# Antibody Fv variants against a Methanobrevibacter winged helix-turn-helix

The target is a winged helix-turn-helix protein from Methanobrevibacter.

Target sequence: MDNSVKYILKSSYRVRVLQAIGHDVKTPSQIAKDSSVLNNHISRTLRQLYENDLIELINPEMHCGRLYRLTEKGLVVLSIINNESVQ

Starting Fv, numbered sequentially along each chain: VH: QVQLQQSGPRLVRPSQTLSLTCAISGDSVSADIDIWSWIRQSPSRGLEWLGRTLYLSQWLNDYAVSVKSRITVNPDTSRNQFTLQLNSVTPEDTALYYCARGVFKGSASIFDYWGQGTLVTVSS VL: QSALTQPASVSGSPGQSITISCTGTSSDIEDYNAISWYQQHPDKAPKVLLYDVSKRPSGVSSRFSGSKSGNTASLTISGLQAEDQADYHCSSFGRPYTTVFGGGTKLTVL

Structure prediction before any mutation:
Amino acid sequence: MDNSVKYILKSSYRVRVLQAIGHDVKTPSQIAKDSSVLNNHISRTLRQLYENDLIELINPEMHCGRLYRLTEKGLVVLSIINNESVQ
Amino acid sequence: QVQLQQSGPRLVRPSQTLSLTCAISGDSVSADIDIWSWIRQSPSRGLEWLGRTLYLSQWLNDYAVSVKSRITVNPDTSRNQFTLQLNSVTPEDTALYYCARGVFKGSASIFDYWGQGTLVTVSS
Amino acid sequence: QSALTQPASVSGSPGQSITISCTGTSSDIEDYNAISWYQQHPDKAPKVLLYDVSKRPSGVSSRFSGSKSGNTASLTISGLQAEDQADYHCSSFGRPYTTVFGGGTKLTVL
């Protein structure tokens, strides 16, 4: 757990996806577009972030596509990446 | 086992600064991603999270919007403690103040260890 | 003023089940699972009972369970015991990404 930042920062894809989600709620397609991460990498990257408790799926009851937000931990990691306070 | 021991004055005059200290044993204030928060409780507002400090590659601070202009939470690694400073207090800041450790569980943090509480009265 | 609404008090008899509600908005409860419950006995600090709606930390009795439906999260205490008499607080981490607490519920065991 205490190594989550080191793990995340070793991949530009994970960094870009965290930044692309930010304080918003987005679908995988929106995240791929906003991060410039190719579609064949986006599912793996989201799974890696999900397995580290950095993102969460918020709409299991909706018929729309999956919607993600950063968790509280995800916002802390984003703050490190961006040199910002979590708010 | 983690223990949090609070200290500080119990009576503060309006317009002054409220200062409280929370000494930590069984953990380090600089332990990666352990969260060090101040929470207060009053009959009119219930529990209210005020702010936090945590270390993750660097020190990060977060403050509740309601007090953001007046609050500072500072870690002190040499004494293994963290402090609350709340400026320009009014009688509405009268409350039971707790320090607490937070840990991330699932999608958010939970507060698993708390100090003993300090009842602070703001009165002239 | 709390953003999460709890009843001020509830009561029940030993052996019964009771439910305490915590009502917020789609930006607090419905859309997010970052919902926790704390128990607070008189003159003591709160103690976490549940996180992520329904998950129990180690050492918390299975008599405590949680759920949500729409904008309401619920804490259920089954097999009510005298030591369950306490204040109960819900909390959420929703949008705009801050921790908020409910106003608290006093549980009286008759």

Nothing here is measured at the bench: the structures and all effects on binding are a model's predictions.

## The CDR loops along target residues 69 to 80

Variant 1 combines F to S at VH position 104 with D to V at VL position 31. VH F104 lies against target E72 and K73, while VL D31 only grazes target I58. The pair comes out far behind the starting design in the prediction, with no reliable pose. Losing the aromatic ring is a plausible cause, though the two substitutions cannot be separated.

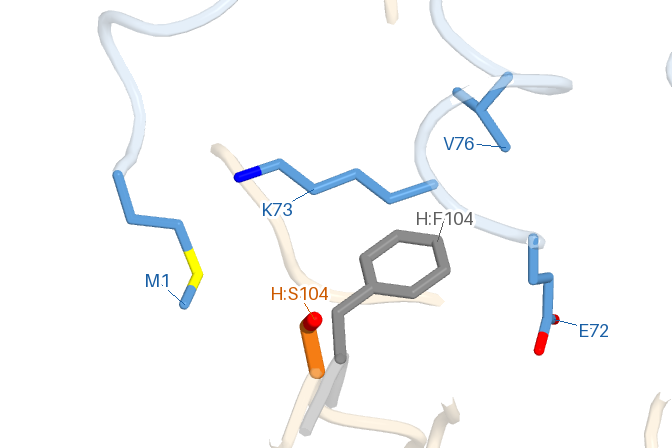
F to S at VH 104, overlaid on the starting pose, with the old side chain gray, the new one orange, and target E72, K73 and V76 blue. Each close-up shows one of several predicted models, with close polar atoms joined by dashes; a bond that most other predictions lack is treated as absent in the text.

Variant 2 changes L to F at VH position 60, where the leucine touches target S79 and I80. The prediction puts it behind the start, which remains the incumbent. The ring meets target I80 and N83 in a shifted pose, and VH L56 and Q58 lose contact with target V5 and I80, respectively. Contacts form elsewhere, but the extra bulk seems to unseat CDR-H2.

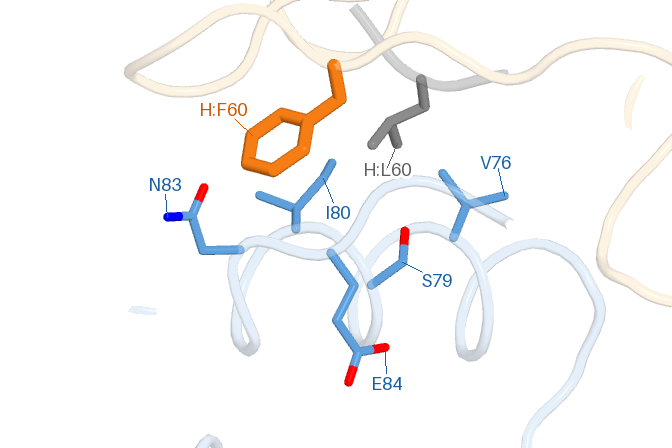
L to F at VH 60, near target S79, I80 and N83.

Variant 3 makes two VH substitutions, Q to N at position 58 and G to Y at position 106. VH Q58 rests on target I80, and VH G106 has no steady partner. This variant falls far behind, and the model cannot place it with confidence. Shorter reach toward target I80 or a CDR-H3 backbone that needs glycine could be responsible.

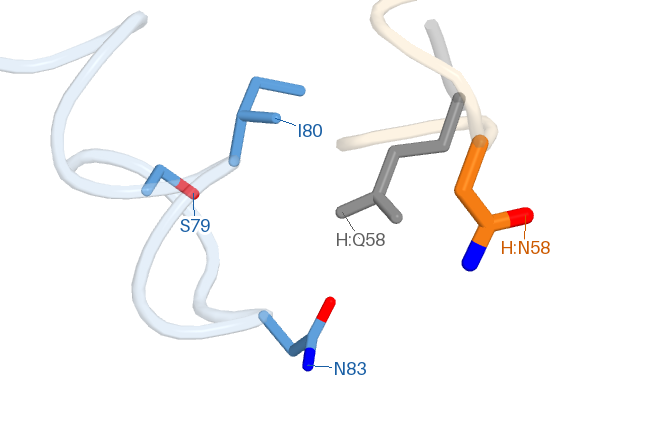
Q to N at VH 58, overlaid on the incumbent's pose beside target S79, I80 and N83.

In variant 4, VL takes Y to P at position 32 and F to H at position 93. VL Y32 contacts target I58 and R69; VL F93 touches target E72 and L75, and its backbone hydrogen-bonds to target R69. The result is behind the incumbent in the prediction. As the pose shifts, the proline hardly reaches target R69 and the histidine keeps only E72, suggesting a cost for lost aromatic packing.

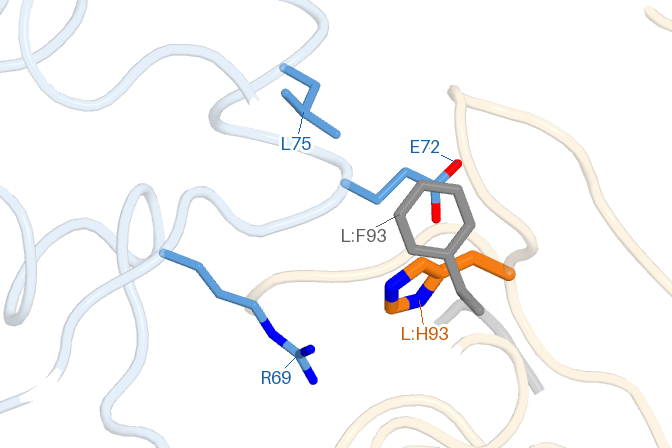
F to H at VL 93, with target R69, E72 and L75.

Variant 5 pairs S to K at VH position 57 with S to G at VH position 109. VH S57 brushes target I80, while VH S109 hydrogen-bonds to target E72 through both backbone and hydroxyl. It lands far behind in the prediction and has no dependable pose. Glycine removes the hydroxyl, which may matter, although the new lysine could also contribute.

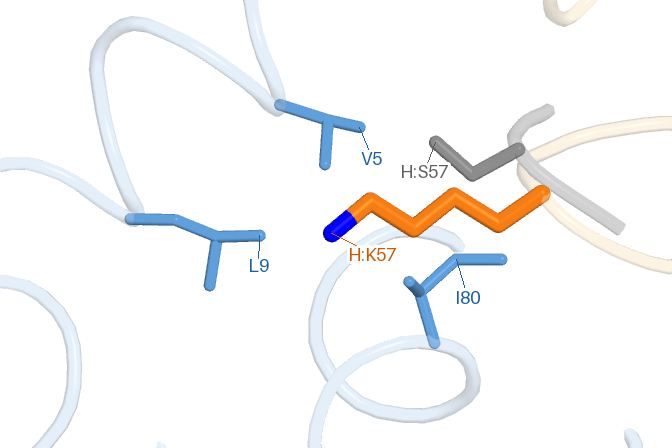
S to K at VH 57, overlaid on the incumbent's pose near target V5, L9 and I80.

Variant 6 changes Y to F at VL position 32, whose ring lies against target I58 and R69. It comes out ahead in the prediction and becomes the incumbent. The phenylalanine keeps both contacts and adds target V25. This partly nonpolar patch probably suits a ring without a hydroxyl to accommodate.

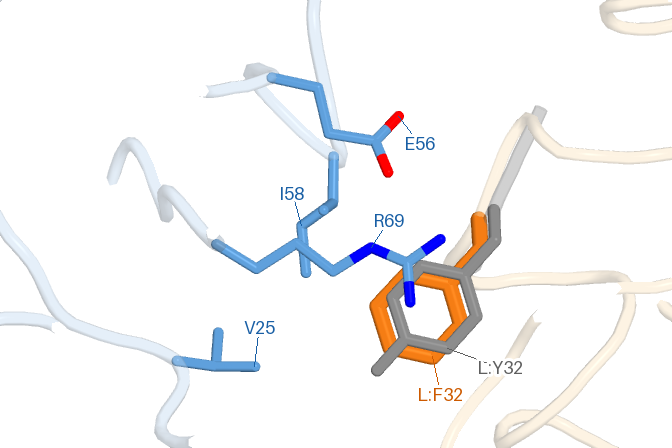
Y to F at VL 32, among target V25, I58 and R69.

## CDR-H2 and the rim of the interface

Variant 7 introduces L to V at VH position 60 and A to G at VH position 108. The leucine touches target I80, and the alanine skims target E72. The pair moves ahead in the prediction, and both substitutions are carried forward. In a shifted pose, VH V60 meets target V76 and I80, VH G108 still skims E72, and VL N33 hydrogen-bonds to target E56, while VL F32 leaves target V25 and I58. Smaller residues may let the Fv settle differently, but neither can take the credit alone.

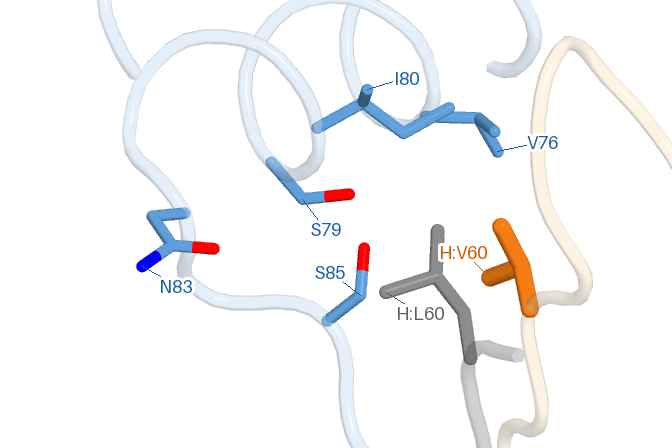
L to V at VH 60, beside target V76, S79 and I80.

Variant 8 substitutes L to R at VH position 56, where the leucine contacts target D2 and I80. It finishes far behind in the prediction, without a trustworthy pose. Although target D2 offers an opposite charge, nearby V5, V76 and I80 form a nonpolar surface that probably suits a long, charged side chain poorly.

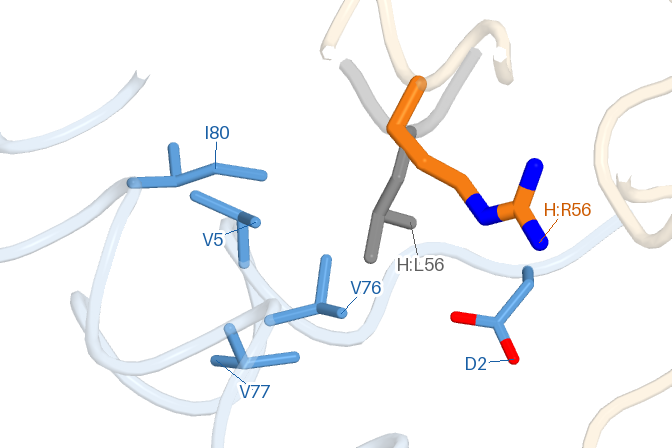
L to R at VH 56, overlaid on the incumbent's pose among target D2, V5, V76 and I80.

Variant 9 joins D to Y at VH position 32 with Y to F at VL position 97. VH D32 touches target M1; VL Y97 lies against target H23 and L75 and hydrogen-bonds to the H23 backbone. The prediction places the variant far behind. The new tyrosine contacts target D2 and bonds to its backbone, while the phenylalanine retains only target L75. Losing the hold on target H23 may contribute, but so may the VH substitution.

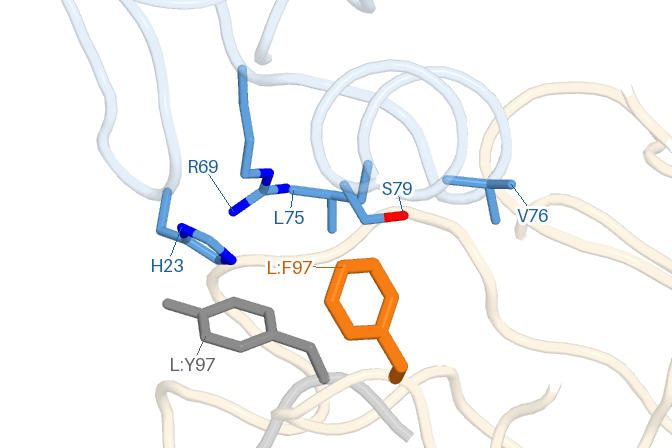
Y to F at VL 97, with target H23, R69 and L75.

## The VH loops around target E56, E72 and the N-terminus

Variant 10 carries F to Y at VH position 104 and S to H at VH position 107. VH F104 covers target E72, K73 and V76. VH S107 hydrogen-bonds to target E56 and, backbone to backbone, to target E72. The variant comes out far behind in the prediction. The histidine keeps those bonds and adds target T71, but the tyrosine loses target V76, perhaps because its hydroxyl fits poorly beside valine.

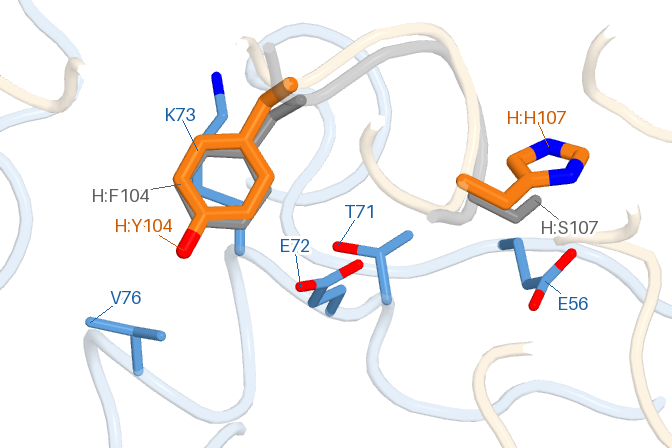
F to Y at VH 104 and S to H at VH 107, with target E56, T71, E72, K73 and V76.

Variant 11 changes only S to A at VH position 107, removing the hydroxyl that bonds to target E56. It comes out about level in the prediction, and the incumbent stays. The alanine gives up target E56 but preserves the backbone bond to E72, so the hydroxyl appears dispensable.

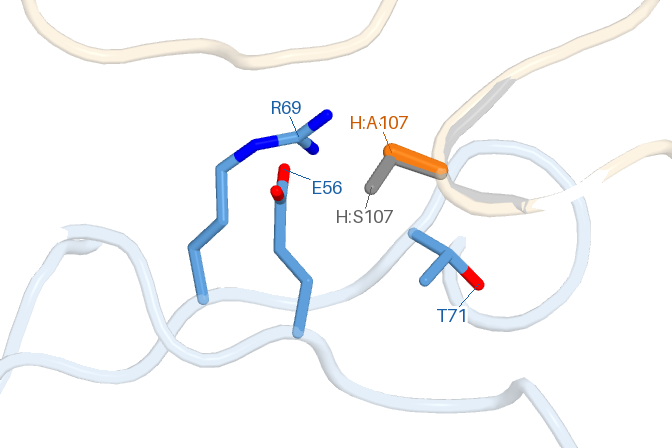
S to A at VH 107, near target E56, R69 and T71.

Variant 12 combines S to L at VH position 57 with N to Y at VH position 61. The serine touches target V5, and the asparagine just reaches target Q87. The prediction shows little difference, and neither substitution is kept. The leucine contacts target V5 and K6, and the tyrosine rests on target Q87. Extra packing at these edges apparently adds little.

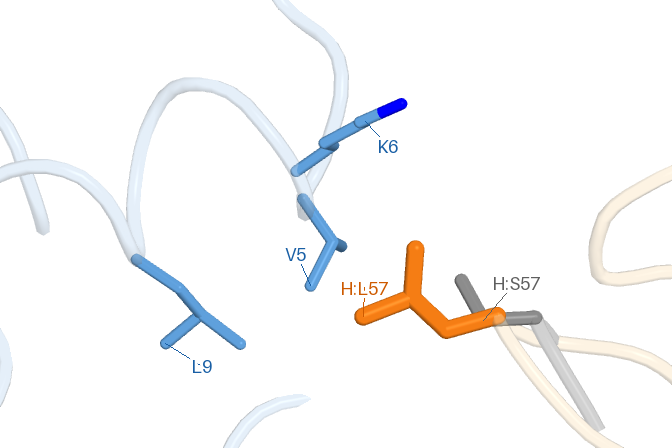
S to L at VH 57, beside target V5, K6 and L9.

Variant 13 pairs F to Y at VH position 104 with S to N at VH position 107, replacing the ring on target E72, K73 and V76 and the serine bonded to target E56 and E72. It trails far behind in the prediction. The pose shifts, the tyrosine again loses target V76, and neither VH N107 nor VL N33 hydrogen-bonds to target E56. The tyrosine shared with variant 10 is a natural suspect, but both variants also enlarge VH position 107.

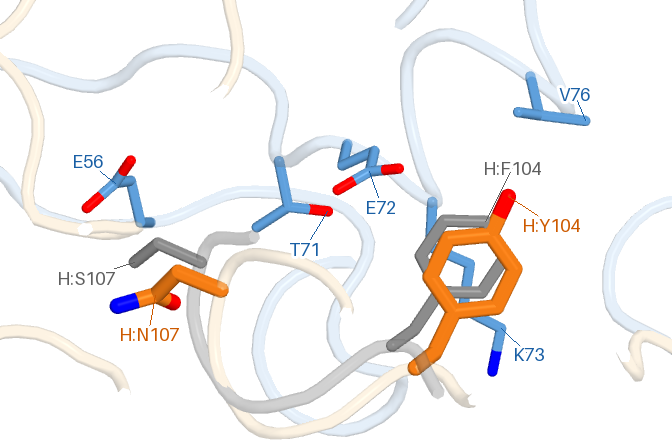
F to Y at VH 104 and S to N at VH 107, with target E56, T71, E72, K73 and V76.

Variant 14 changes S to V at VH position 109, where the serine's backbone and hydroxyl both bond to target E72. This substitution alone drops the design far behind in the prediction, leaving no credible pose. Valine cannot donate a side-chain hydrogen bond, so it probably leaves the carboxylate facing methyl groups in place of a polar partner.

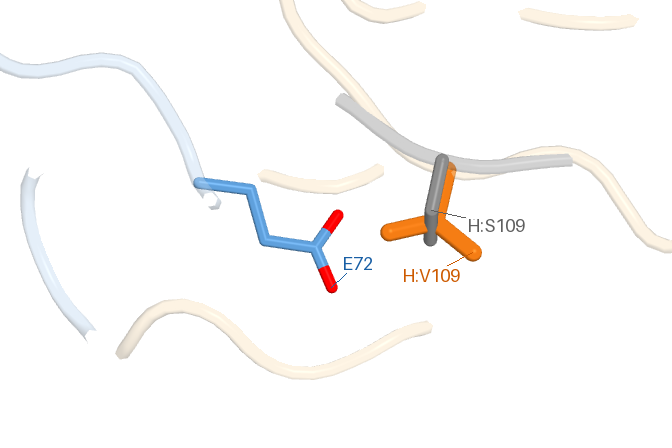
S to V at VH 109, overlaid on the incumbent's pose beside target E72.

Variant 15 brings together I to N at VH position 33, which touches target D2, and S to Y at VH position 109, which bonds to target E72. The computed outcome is far behind the incumbent, and the pose is uncertain. Tyrosine has a hydroxyl, but likely carries it too far out to replace serine's. The asparagine's share is unknown.

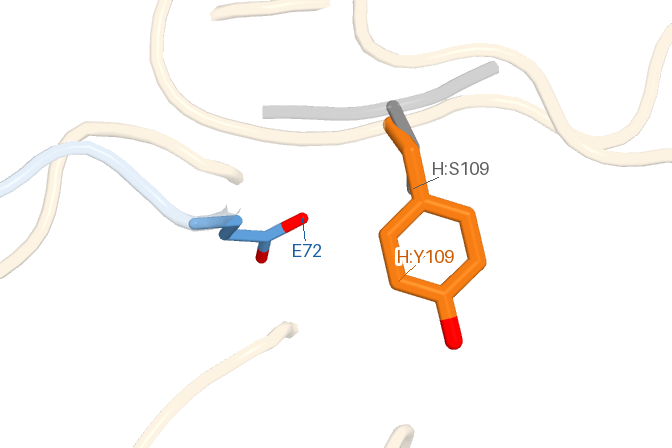
S to Y at VH 109, with target E72.

Variant 16 makes I to E at VH position 33 and S to A at VH position 107. The isoleucine contacts target D2, and the serine bonds to target E56 and E72. This pair comes out ahead in the prediction and becomes the incumbent. In a shifted pose, VH E33 forms a salt bridge with target K73 and hydrogen-bonds to the side chain and backbone of target S4. VH A107 keeps the backbone bond to target E72. Since the alanine alone is level in variant 11, the glutamate's polar contacts probably supply the gain.

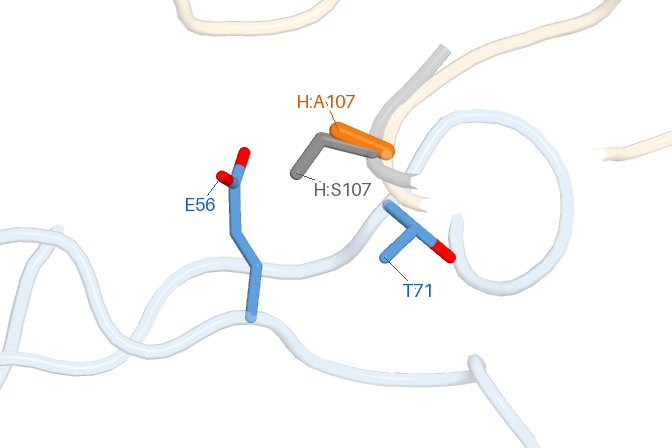
S to A at VH 107, near target E56 and T71.

Variant 17 substitutes S to T at VH position 109, the hydrogen-bond partner of target E72. It runs about even with the incumbent in the prediction, so serine stays. Threonine preserves both bonds. Because it resembles valine in shape, the contrast with variant 14 points to the hydroxyl as the important feature.

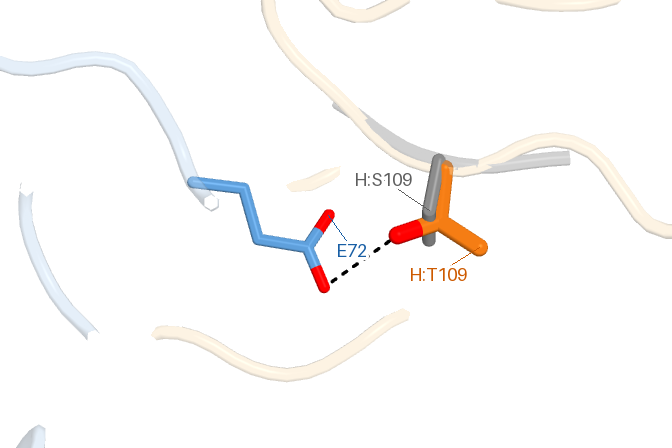
S to T at VH 109, with target E72.

Variant 18 combines S to L at VH position 57 with F to W at VL position 93. VH S57 bonds to target N3 and touches target V5; VL F93 lies on target E72 and L75. The prediction has it roughly level, and the incumbent is retained. The leucine contacts target V5, K6 and I80, and the tryptophan adds target T71. Lost hydrogen bonds to target N3 and the S4 backbone may offset the added packing.

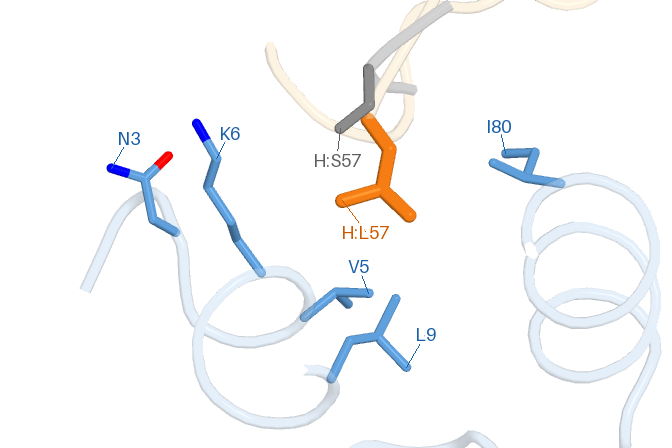
S to L at VH 57, among target N3, V5, K6 and I80.

## The interface as a whole

The best design is variant 16, far ahead of the start in the prediction and with a confidently modelled interface. It carries Y to F at VL position 32 and, in VH, I to E at 33, L to V at 60, S to A at 107 and A to G at 108.

Final sequence: VH: QVQLQQSGPRLVRPSQTLSLTCAISGDSVSADEDIWSWIRQSPSRGLEWLGRTLYLSQWVNDYAVSVKSRITVNPDTSRNQFTLQLNSVTPEDTALYYCARGVFKGAGSIFDYWGQGTLVTVSS VL: QSALTQPASVSGSPGQSITISCTGTSSDIEDFNAISWYQQHPDKAPKVLLYDVSKRPSGVSSRFSGSKSGNTASLTISGLQAEDQADYHCSSFGRPYTTVFGGGTKLTVL

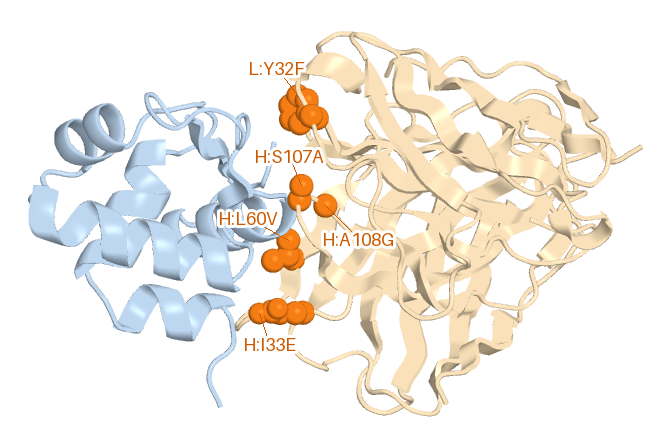
The final complex, with the target pale blue, the binder pale orange and side chains that differ from the start as orange spheres.

The predictions favor a binder organized around target E72. That residue takes a salt bridge from VH R52, a backbone bond from serine or alanine at VH 107, and hydrogen bonds from serine or threonine at VH 109. Next to it, glutamate at VH 33 suits target K73 and S4.

Around this polar center, the predictions favor nonpolar packing: phenylalanine at VH 104 against target K73 and V76, leucine at VH 56 against target V5 and I80, and a compact aliphatic residue at VH 60. In VL, they favor phenylalanine at 32 against target R69, phenylalanine or tryptophan at 93 against target L75, and tyrosine at 97 beside target H23.

The clearest things to avoid for predicted binding are losing the small hydroxyl-bearing residue at VH 109, arginine at VH 56 and phenylalanine at VH 60. Replacing VH F104 or VL Y97, or enlarging VH 107, also looks unfavorable, though that evidence comes only from paired substitutions.